# Shaping a minibinder against a response regulator receiver domain

The target is a response regulator receiver domain-containing protein from Cytophagales, possibly one domain of it: MSGSCLVYLVDDDADYQYLVGQVFNIFLPQHRIRFFANGADLVNAIHSTSPTATELPAAILLDVDMPHMDGFQTLAAIKQQPGWQQINVIMMTNRDQAEYREESERLGAFAFLLKPISLPEIQKEMTQICETGGNFPG

The starting design is an 88-residue minibinder: SREKYLEYYRILVDRFLPDFSEEDKERIVRALDVMGGLRFKNQDGEEPTEEDLKEVEEIKRELADFVEKNRKRLSKFVLKFFERRLKR

This is the structural model for those sequences.
């Protein structure tokens, strides 16, 4: 067994969370996903979590289009948290815009992806993340 | 396995199209399965046949007609989900 993998997903779309959750339940039951509806909830969880005492996620998947604390603000906050700077943050968007890709790179995102929606897309991306420990080429 | 993929599509259809008939739900599950079949061939290194491509085009047309006919009954998420699948 290649070991269990933990992924964080930050996305305010409960339907998307459900869709991804079912991929984990049916196709990736050895792996775990934790959902956050917004960046503030993630940041609060990060502030209360010791990186040396608690299992850290292999990657954080972060929707850029959240209404209040948007994805870029959340990315910046993660990169400022001691012990969490090394966690790969993968930005996701419904629209691949050059400006978003450039800003993601500037702020230190590991990767920038069009949000996977089909079953094969989700399964491939999540498997890739978990097999590489969040260090997939990209 | 194909059985797990059909299970997944059925779960999604039941969750996102709760007020639709079983006949409509079955048609949508079939459409998702047919379109997904091309991706399985690509992952296995097989080339789709002309018959495969024609079947997918017919299914996309049927799905597009379903979406247009039922647009007011579908959530924003479901509309986005189908539109992404119809774009190719």
């Amino acid at each position: 067994m290649s070991g269990s993998c933990l992924v964080y997903l930050v996305d305010d779309d409960a339907d998307y969370q459900y869709l991804v959750g079912q991929v984990f339940n049916i196709f990736l039951p050895q792996h775990r996903i934790r959902f956050f509806a917004n960046g503030a909830d993630l940041v609060n969880a990060i502030h209360s979590t010791s990186p040396t005492a608690t299992e850290l996620p292999a990657a954080i998947l972060l929707d850029v289009d959240m209404p209040h604390m948007d994805g870029f603000q959340t990315l910046a906050a993660i990169k400022q948290q001691p012990g969490w700077q090394q966690i790969n943050v993968i930005m996701m968007t419904n629209r691949d815009q050059a400006e978003y890709r450039e800003e993601s790179e500037r702020l230190g995102a590991f990767a920038f992806l069009l949000k996977p929606i089909s079953l094969p897309e989700i399964q491939k991306e999540m498997t890739q993340i978990c097999e590489t420990g969040g260090n997939f080429p990209g | 396995s194909r059985e797990k993929y059909l299970e997944y599509y059925r779960i999604l259809v039941d969750r996102f199209l709760p007020d639709f008939s079983e006949e409509d739900k079955e048609r949508i599950v079939r459409a998702l399965d047919v379109m997904g079949g091309l991706r399985f061939k690509n992952q296995d290194g097989e080339e789709p046949t002309e018959e495969d491509l024609k079947e997918v085009e017919e299914i996309k047309r049927e799905l597009a007609d379903f979406v247009e006919k039922n647009r007011k009954r579908l959530s924003k998420f479901v509309l986005k989900f189908f539109e992404r699948r119809l774009k190719r």

The site combines a largely hydrophobic helical face of the target (Tyr16, Tyr18, Leu19, Val23, Ile26 and Phe27) with a loop and helix bearing Ile117, Leu119 and Pro120. Target Asp15 and Glu121 add negative charge. Binder helix 1 lies along the helical face, helix 2 approaches target Pro120, and helix 4 reaches both the face and the loop.

All structures and binding outcomes here are computed rather than measured. Each candidate makes one replacement in the reference, the best binder so far.

## The target loop and the Asp15 patch

Arg84→Ile replaces a helix 4 residue that lies against target Leu114 and Ile117, hydrogen-bonds to the Lys115 backbone and forms a salt bridge with Glu121. The candidate is predicted to bind far worse. No reliable complex emerges, probably because isoleucine has neither the reach nor the polar groups of arginine.

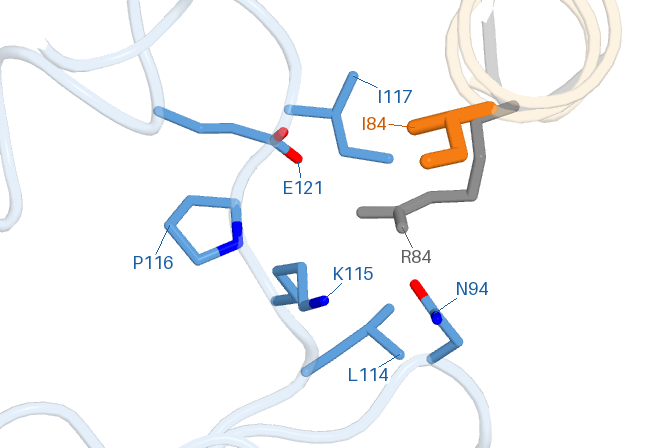
Arg84→Ile is overlaid on the reference pose near target Lys115, Ile117 and Glu121, with the old side chain gray, the new one orange and target residues blue. Throughout, dashed lines are the polar contacts of just the one model drawn; the text counts only contacts that most of the models share.

Arg85→Leu alters the next residue, which rests on target Ser118. Predicted affinity rises, and this candidate becomes the reference. Leucine only grazes Ser118, while binder Phe40 gains contact with target Pro120 and binder Tyr5 loses its hydrogen bond to target Gln123. The benefit may be indirect, arising from how the helices settle.

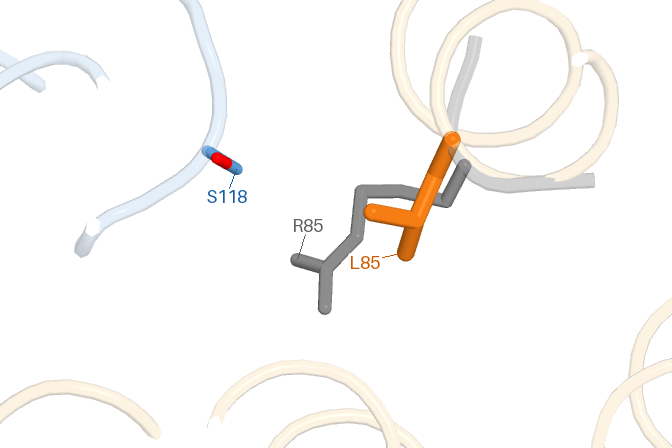
Arg85→Leu is shown beside target Ser118.

Arg15→Asp reverses the charge of a helix 1 residue that pairs with target Asp15 and leans on Tyr18. By the model, this candidate is far less likely to bind. It cannot be placed with confidence, plausibly because two carboxylates would repel where a salt bridge stood.

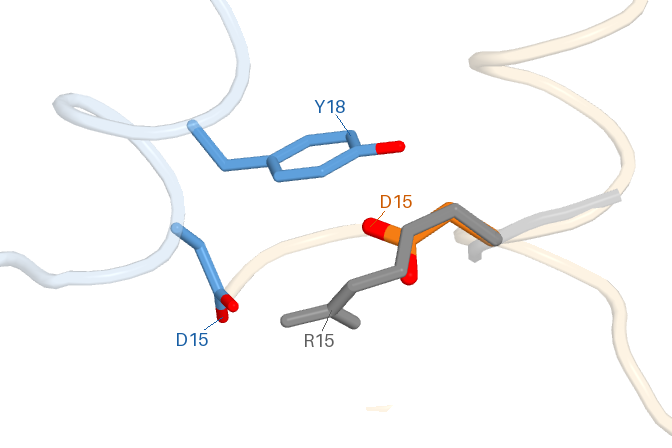
Arg15→Asp is overlaid on the reference pose beside target Asp15 and Tyr18.

Phe77→Tyr adds a hydroxyl to a ring seated among target Asp13, Asp15, Tyr16 and Leu19. The candidate underperforms greatly in silico. Its bound position is uncertain, but the hydroxyl may be hard to fit or to bury here.

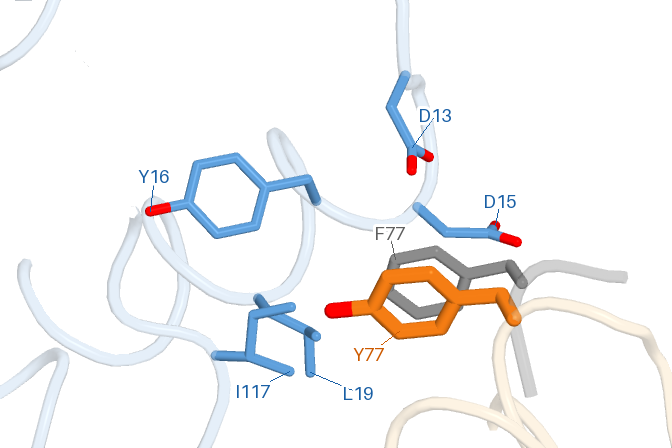
Phe77→Tyr appears among target Asp13, Asp15, Tyr16 and Leu19.

Leu85→Ala trims the side chain that skims target Ser118. The modelled interaction gets much weaker. Alanine makes no consistent target contact, and binder Phe40 leaves target Pro120, although binder Tyr5 regains its hydrogen bond. Leucine's nonpolar bulk may support the binder's shape in a way that neither alanine nor arginine does.

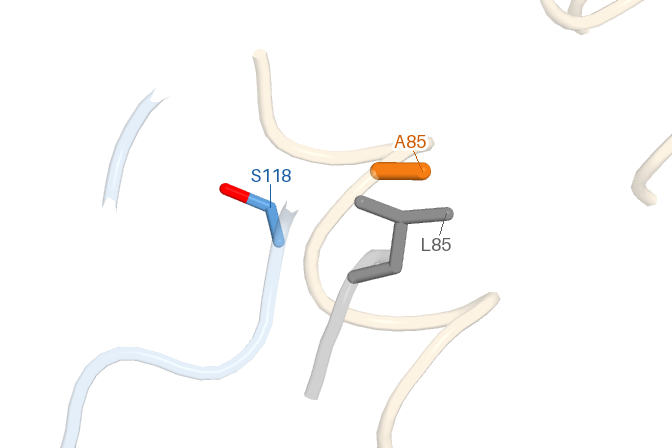
Leu85→Ala is shown with target Ser118.

Arg84→Lys keeps the charge of a residue that now touches target Leu114 and Ile117 and bonds to the Lys115 backbone. Predicted affinity falls. Lysine retains only the Ile117 contact and adds a hydrogen bond to target Asn94. Its single amine appears to be a partial substitute for the broad guanidinium group.

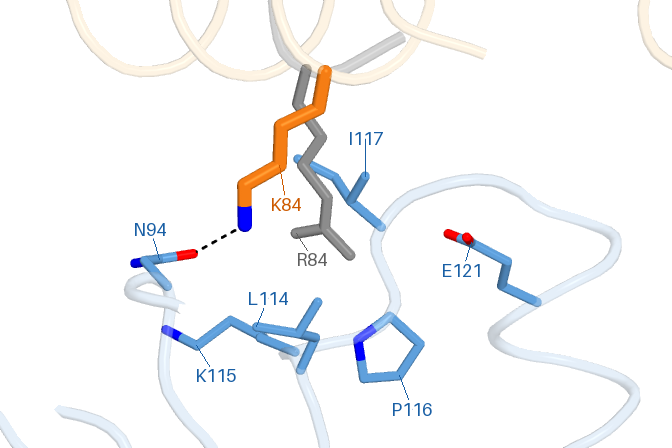
Arg84→Lys appears with target Asn94, Leu114, Lys115 and Ile117.

Arg84→Leu offers those same target partners a purely hydrophobic side chain. This candidate is predicted to bind far worse. As with isoleucine, the model finds no dependable arrangement, suggesting that the position needs length and a charged, hydrogen-bonding tip.

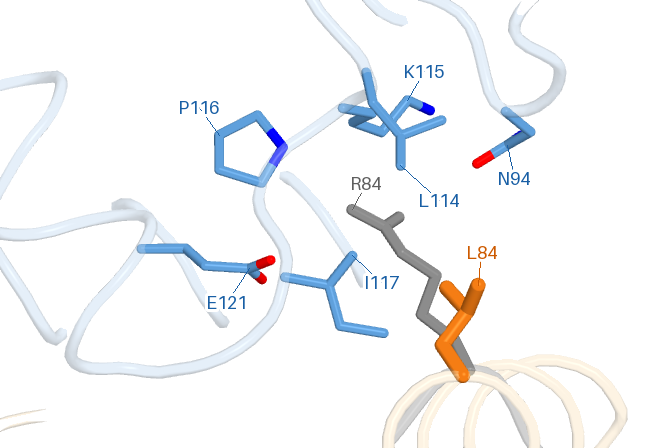
Arg84→Leu is overlaid on the reference pose near target Leu114, Lys115 and Ile117.

## The hydrophobic face

Tyr9→Gln removes a helix 1 ring that sits against target Leu119. Predicted affinity falls sharply. Glutamine holds no lasting target contact, and binder Phe81 loses target Leu19, though binder Leu12 gains target Tyr18. A flexible amide probably cannot reproduce the ring's packing.

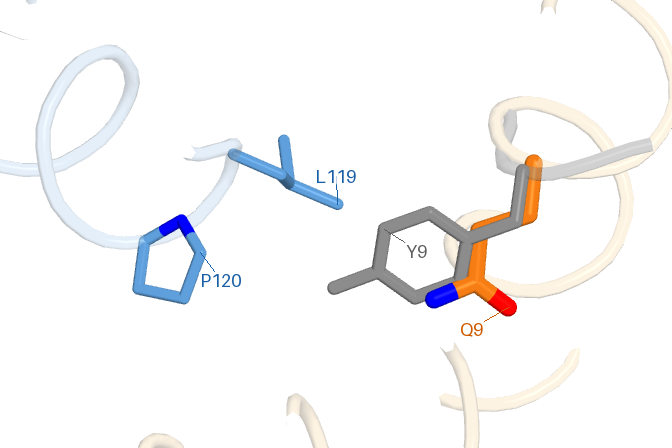
Tyr9→Gln is shown beside target Leu119 and Pro120.

Tyr8→Trp enlarges a residue that hydrogen-bonds to the backbone of target Leu19 and nestles among Gln22, Val23, Ile26, Phe27 and Leu119. The modelled interaction gets much weaker. Tryptophan touches all these neighbors but loses the backbone bond, and its larger ring may fit poorly.

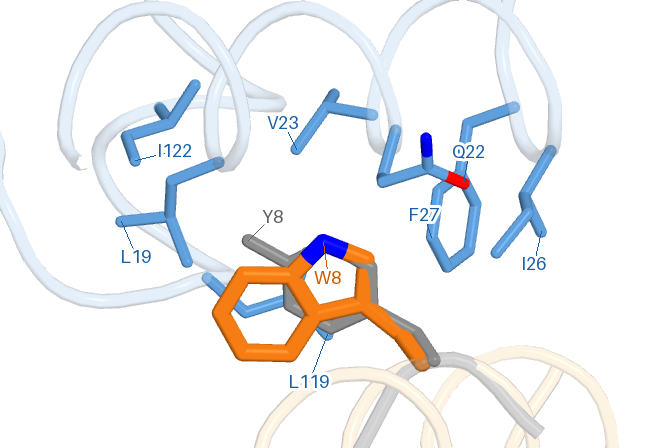
Tyr8→Trp appears among target Leu19, Val23, Ile26 and Phe27.

Tyr8→Phe removes only the hydroxyl that bonds to target Leu19. The candidate underperforms in silico. The ring keeps its neighbors without the bond, while binder Phe40 and Phe81 lose target Pro120 and Leu19, respectively. Together, the two replacements suggest that the hydroxyl matters and that extra bulk adds a further penalty.

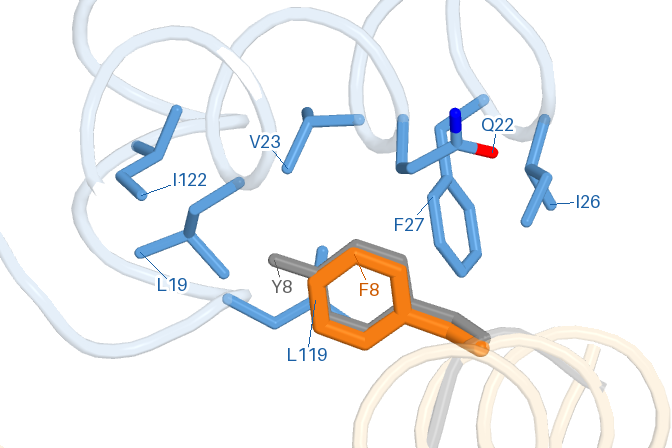
Tyr8→Phe is shown with target Leu19, Gln22, Val23 and Leu119.

Phe77→Met puts a flexible chain in place of the ring contacting target Asp13, Asp15, Tyr16 and Leu19. By the model, binding becomes far less likely. Methionine misses Asp13, and binder Phe40 and Phe81 again lose contacts, despite gains elsewhere. Since tyrosine also fares poorly, this patch seems to prefer a plain aromatic ring.

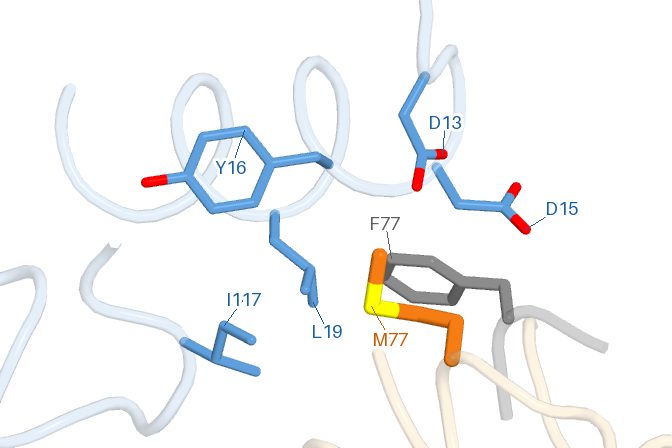
Phe77→Met appears beside target Asp13, Asp15, Tyr16 and Leu19.

## Helices 1 and 2 along the rim

Phe40→Tyr adds a hydroxyl to the helix 2 ring resting on target Pro120. The modelled interaction gets stronger, and Tyr40 joins Leu85 in the reference. Tyrosine keeps the proline contact and hydrogen-bonds to target Gln123. The likely advantage is a polar bond added without sacrificing packing.

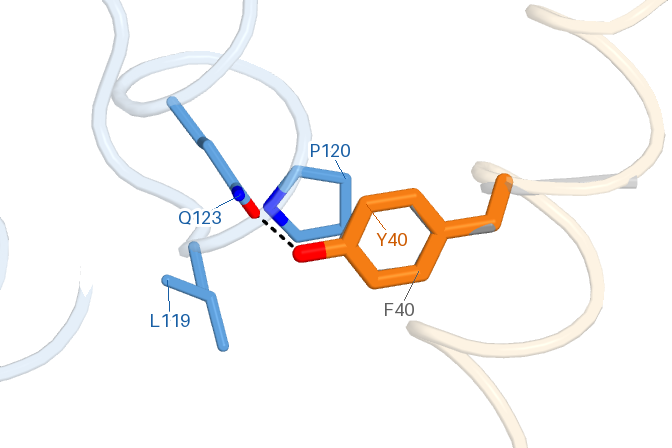
Phe40→Tyr is shown with target Leu119, Pro120 and Gln123.

Arg15→Lys conserves the charge of the residue that meets target Asp15 and Tyr18. The candidate is predicted to bind worse. Lysine stays on Tyr18 but forms no salt bridge, and binder Gln43 loses the contacts it has in the reference with target Pro120 and Lys124. Arginine's reach and geometry seem to matter alongside its charge.

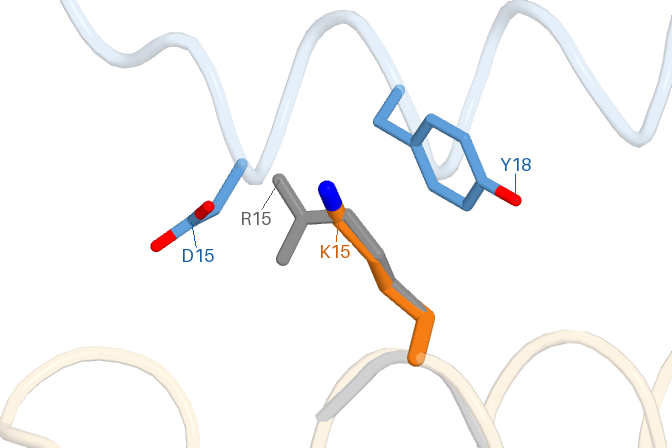
Arg15→Lys appears beside target Asp15 and Tyr18.

Tyr5→Glu puts an acid in place of a ring touching target Phe27 and Leu119. The candidate outperforms in silico and becomes the reference. Glutamate keeps both contacts, presumably through its methylene groups, while the hydrogen bond to the target Lys115 backbone passes from binder Arg84 to Arg88. The local contacts do not explain the gain.

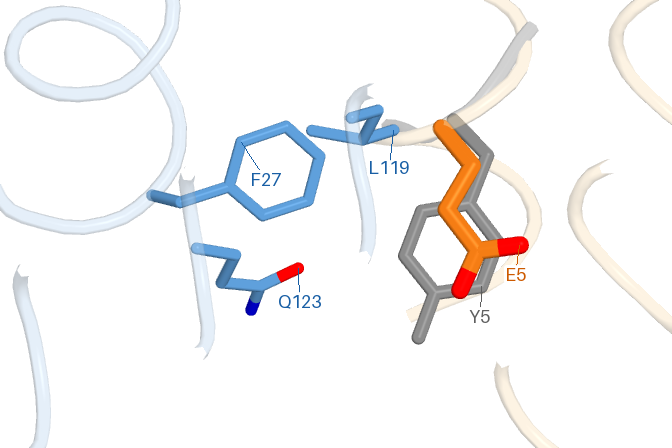
Tyr5→Glu is shown with target Phe27, Leu119 and Gln123.

Gln43→Leu replaces a residue that contacts target Pro120 and Lys124 and hydrogen-bonds to the proline's backbone. Predicted affinity is about unchanged, so Gln43 stays. Leucine loses the bond but touches both residues and target Glu121, perhaps an even trade.

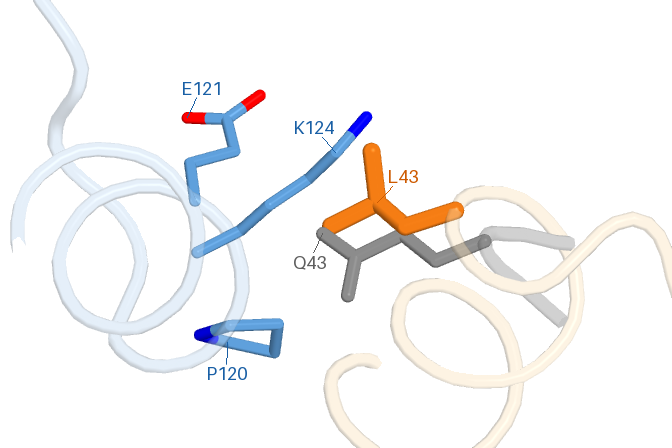
Gln43→Leu appears with target Pro120, Glu121 and Lys124.

Glu7→Val shortens a side chain lying against target Ile26. The modelled interaction holds roughly steady, and the reference keeps Glu7. Valine only brushes Ile26, suggesting that this contact contributes little.

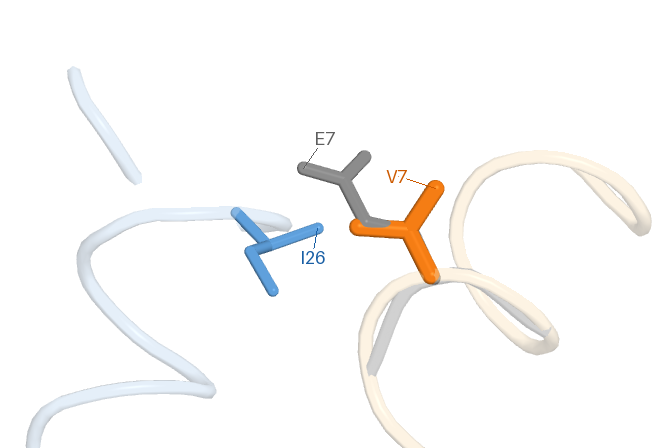
Glu7→Val is shown beside target Ile26.

Tyr9→Phe removes the hydroxyl from the ring on target Leu119. Predicted affinity falls steeply. The ring contact survives, but binder Arg39 loses its salt bridge to target Glu121, which pairs with binder Arg84, and binder Tyr40 leaves target Pro120. The hydroxyl may help position helix 2, so tyrosine could be serving two roles that neither phenylalanine nor glutamine combines.

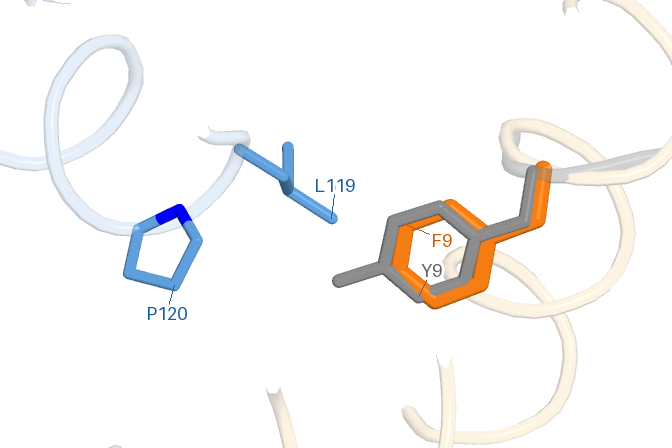
Tyr9→Phe appears beside target Leu119 and Pro120.

## The whole interface

The best design carries Tyr5→Glu + Phe40→Tyr + Arg85→Leu. It is predicted to bind far better than the start, with a confidently modelled interface.

Its sequence is: SREKELEYYRILVDRFLPDFSEEDKERIVRALDVMGGLRYKNQDGEEPTEEDLKEVEEIKRELADFVEKNRKRLSKFVLKFFERLLKR

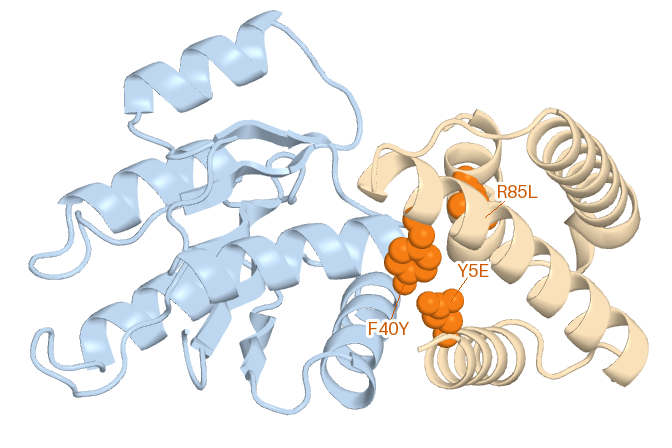
The final complex shows the target in pale blue and the binder in pale orange, with side chains that differ from the start as orange spheres.

The predictions favor closely matched aromatic residues on the binder: Tyr8 bonding to the target Leu19 backbone, Tyr9 on target Leu119, Phe77 beside target Tyr16 and Leu19, and Tyr40 linking target Pro120 and Gln123. They also favor arginine at binder position 15, opposite target Asp15, and at 84, which ends up against target Asn94 and Ile117. Leucine is preferred at binder position 85 and glutamate at 5, apparently for indirect reasons, while positions 7 and 43 tolerate the hydrophobic replacements tried.

By the model, the changes to avoid in the binder are an acid at 15, an aliphatic residue at 84, alanine at 85, loss of tyrosine at 8 or 9, and tyrosine or methionine at 77. Even lysine falls short of arginine at 15 and 84, suggesting that this target rewards side-chain geometry as well as charge.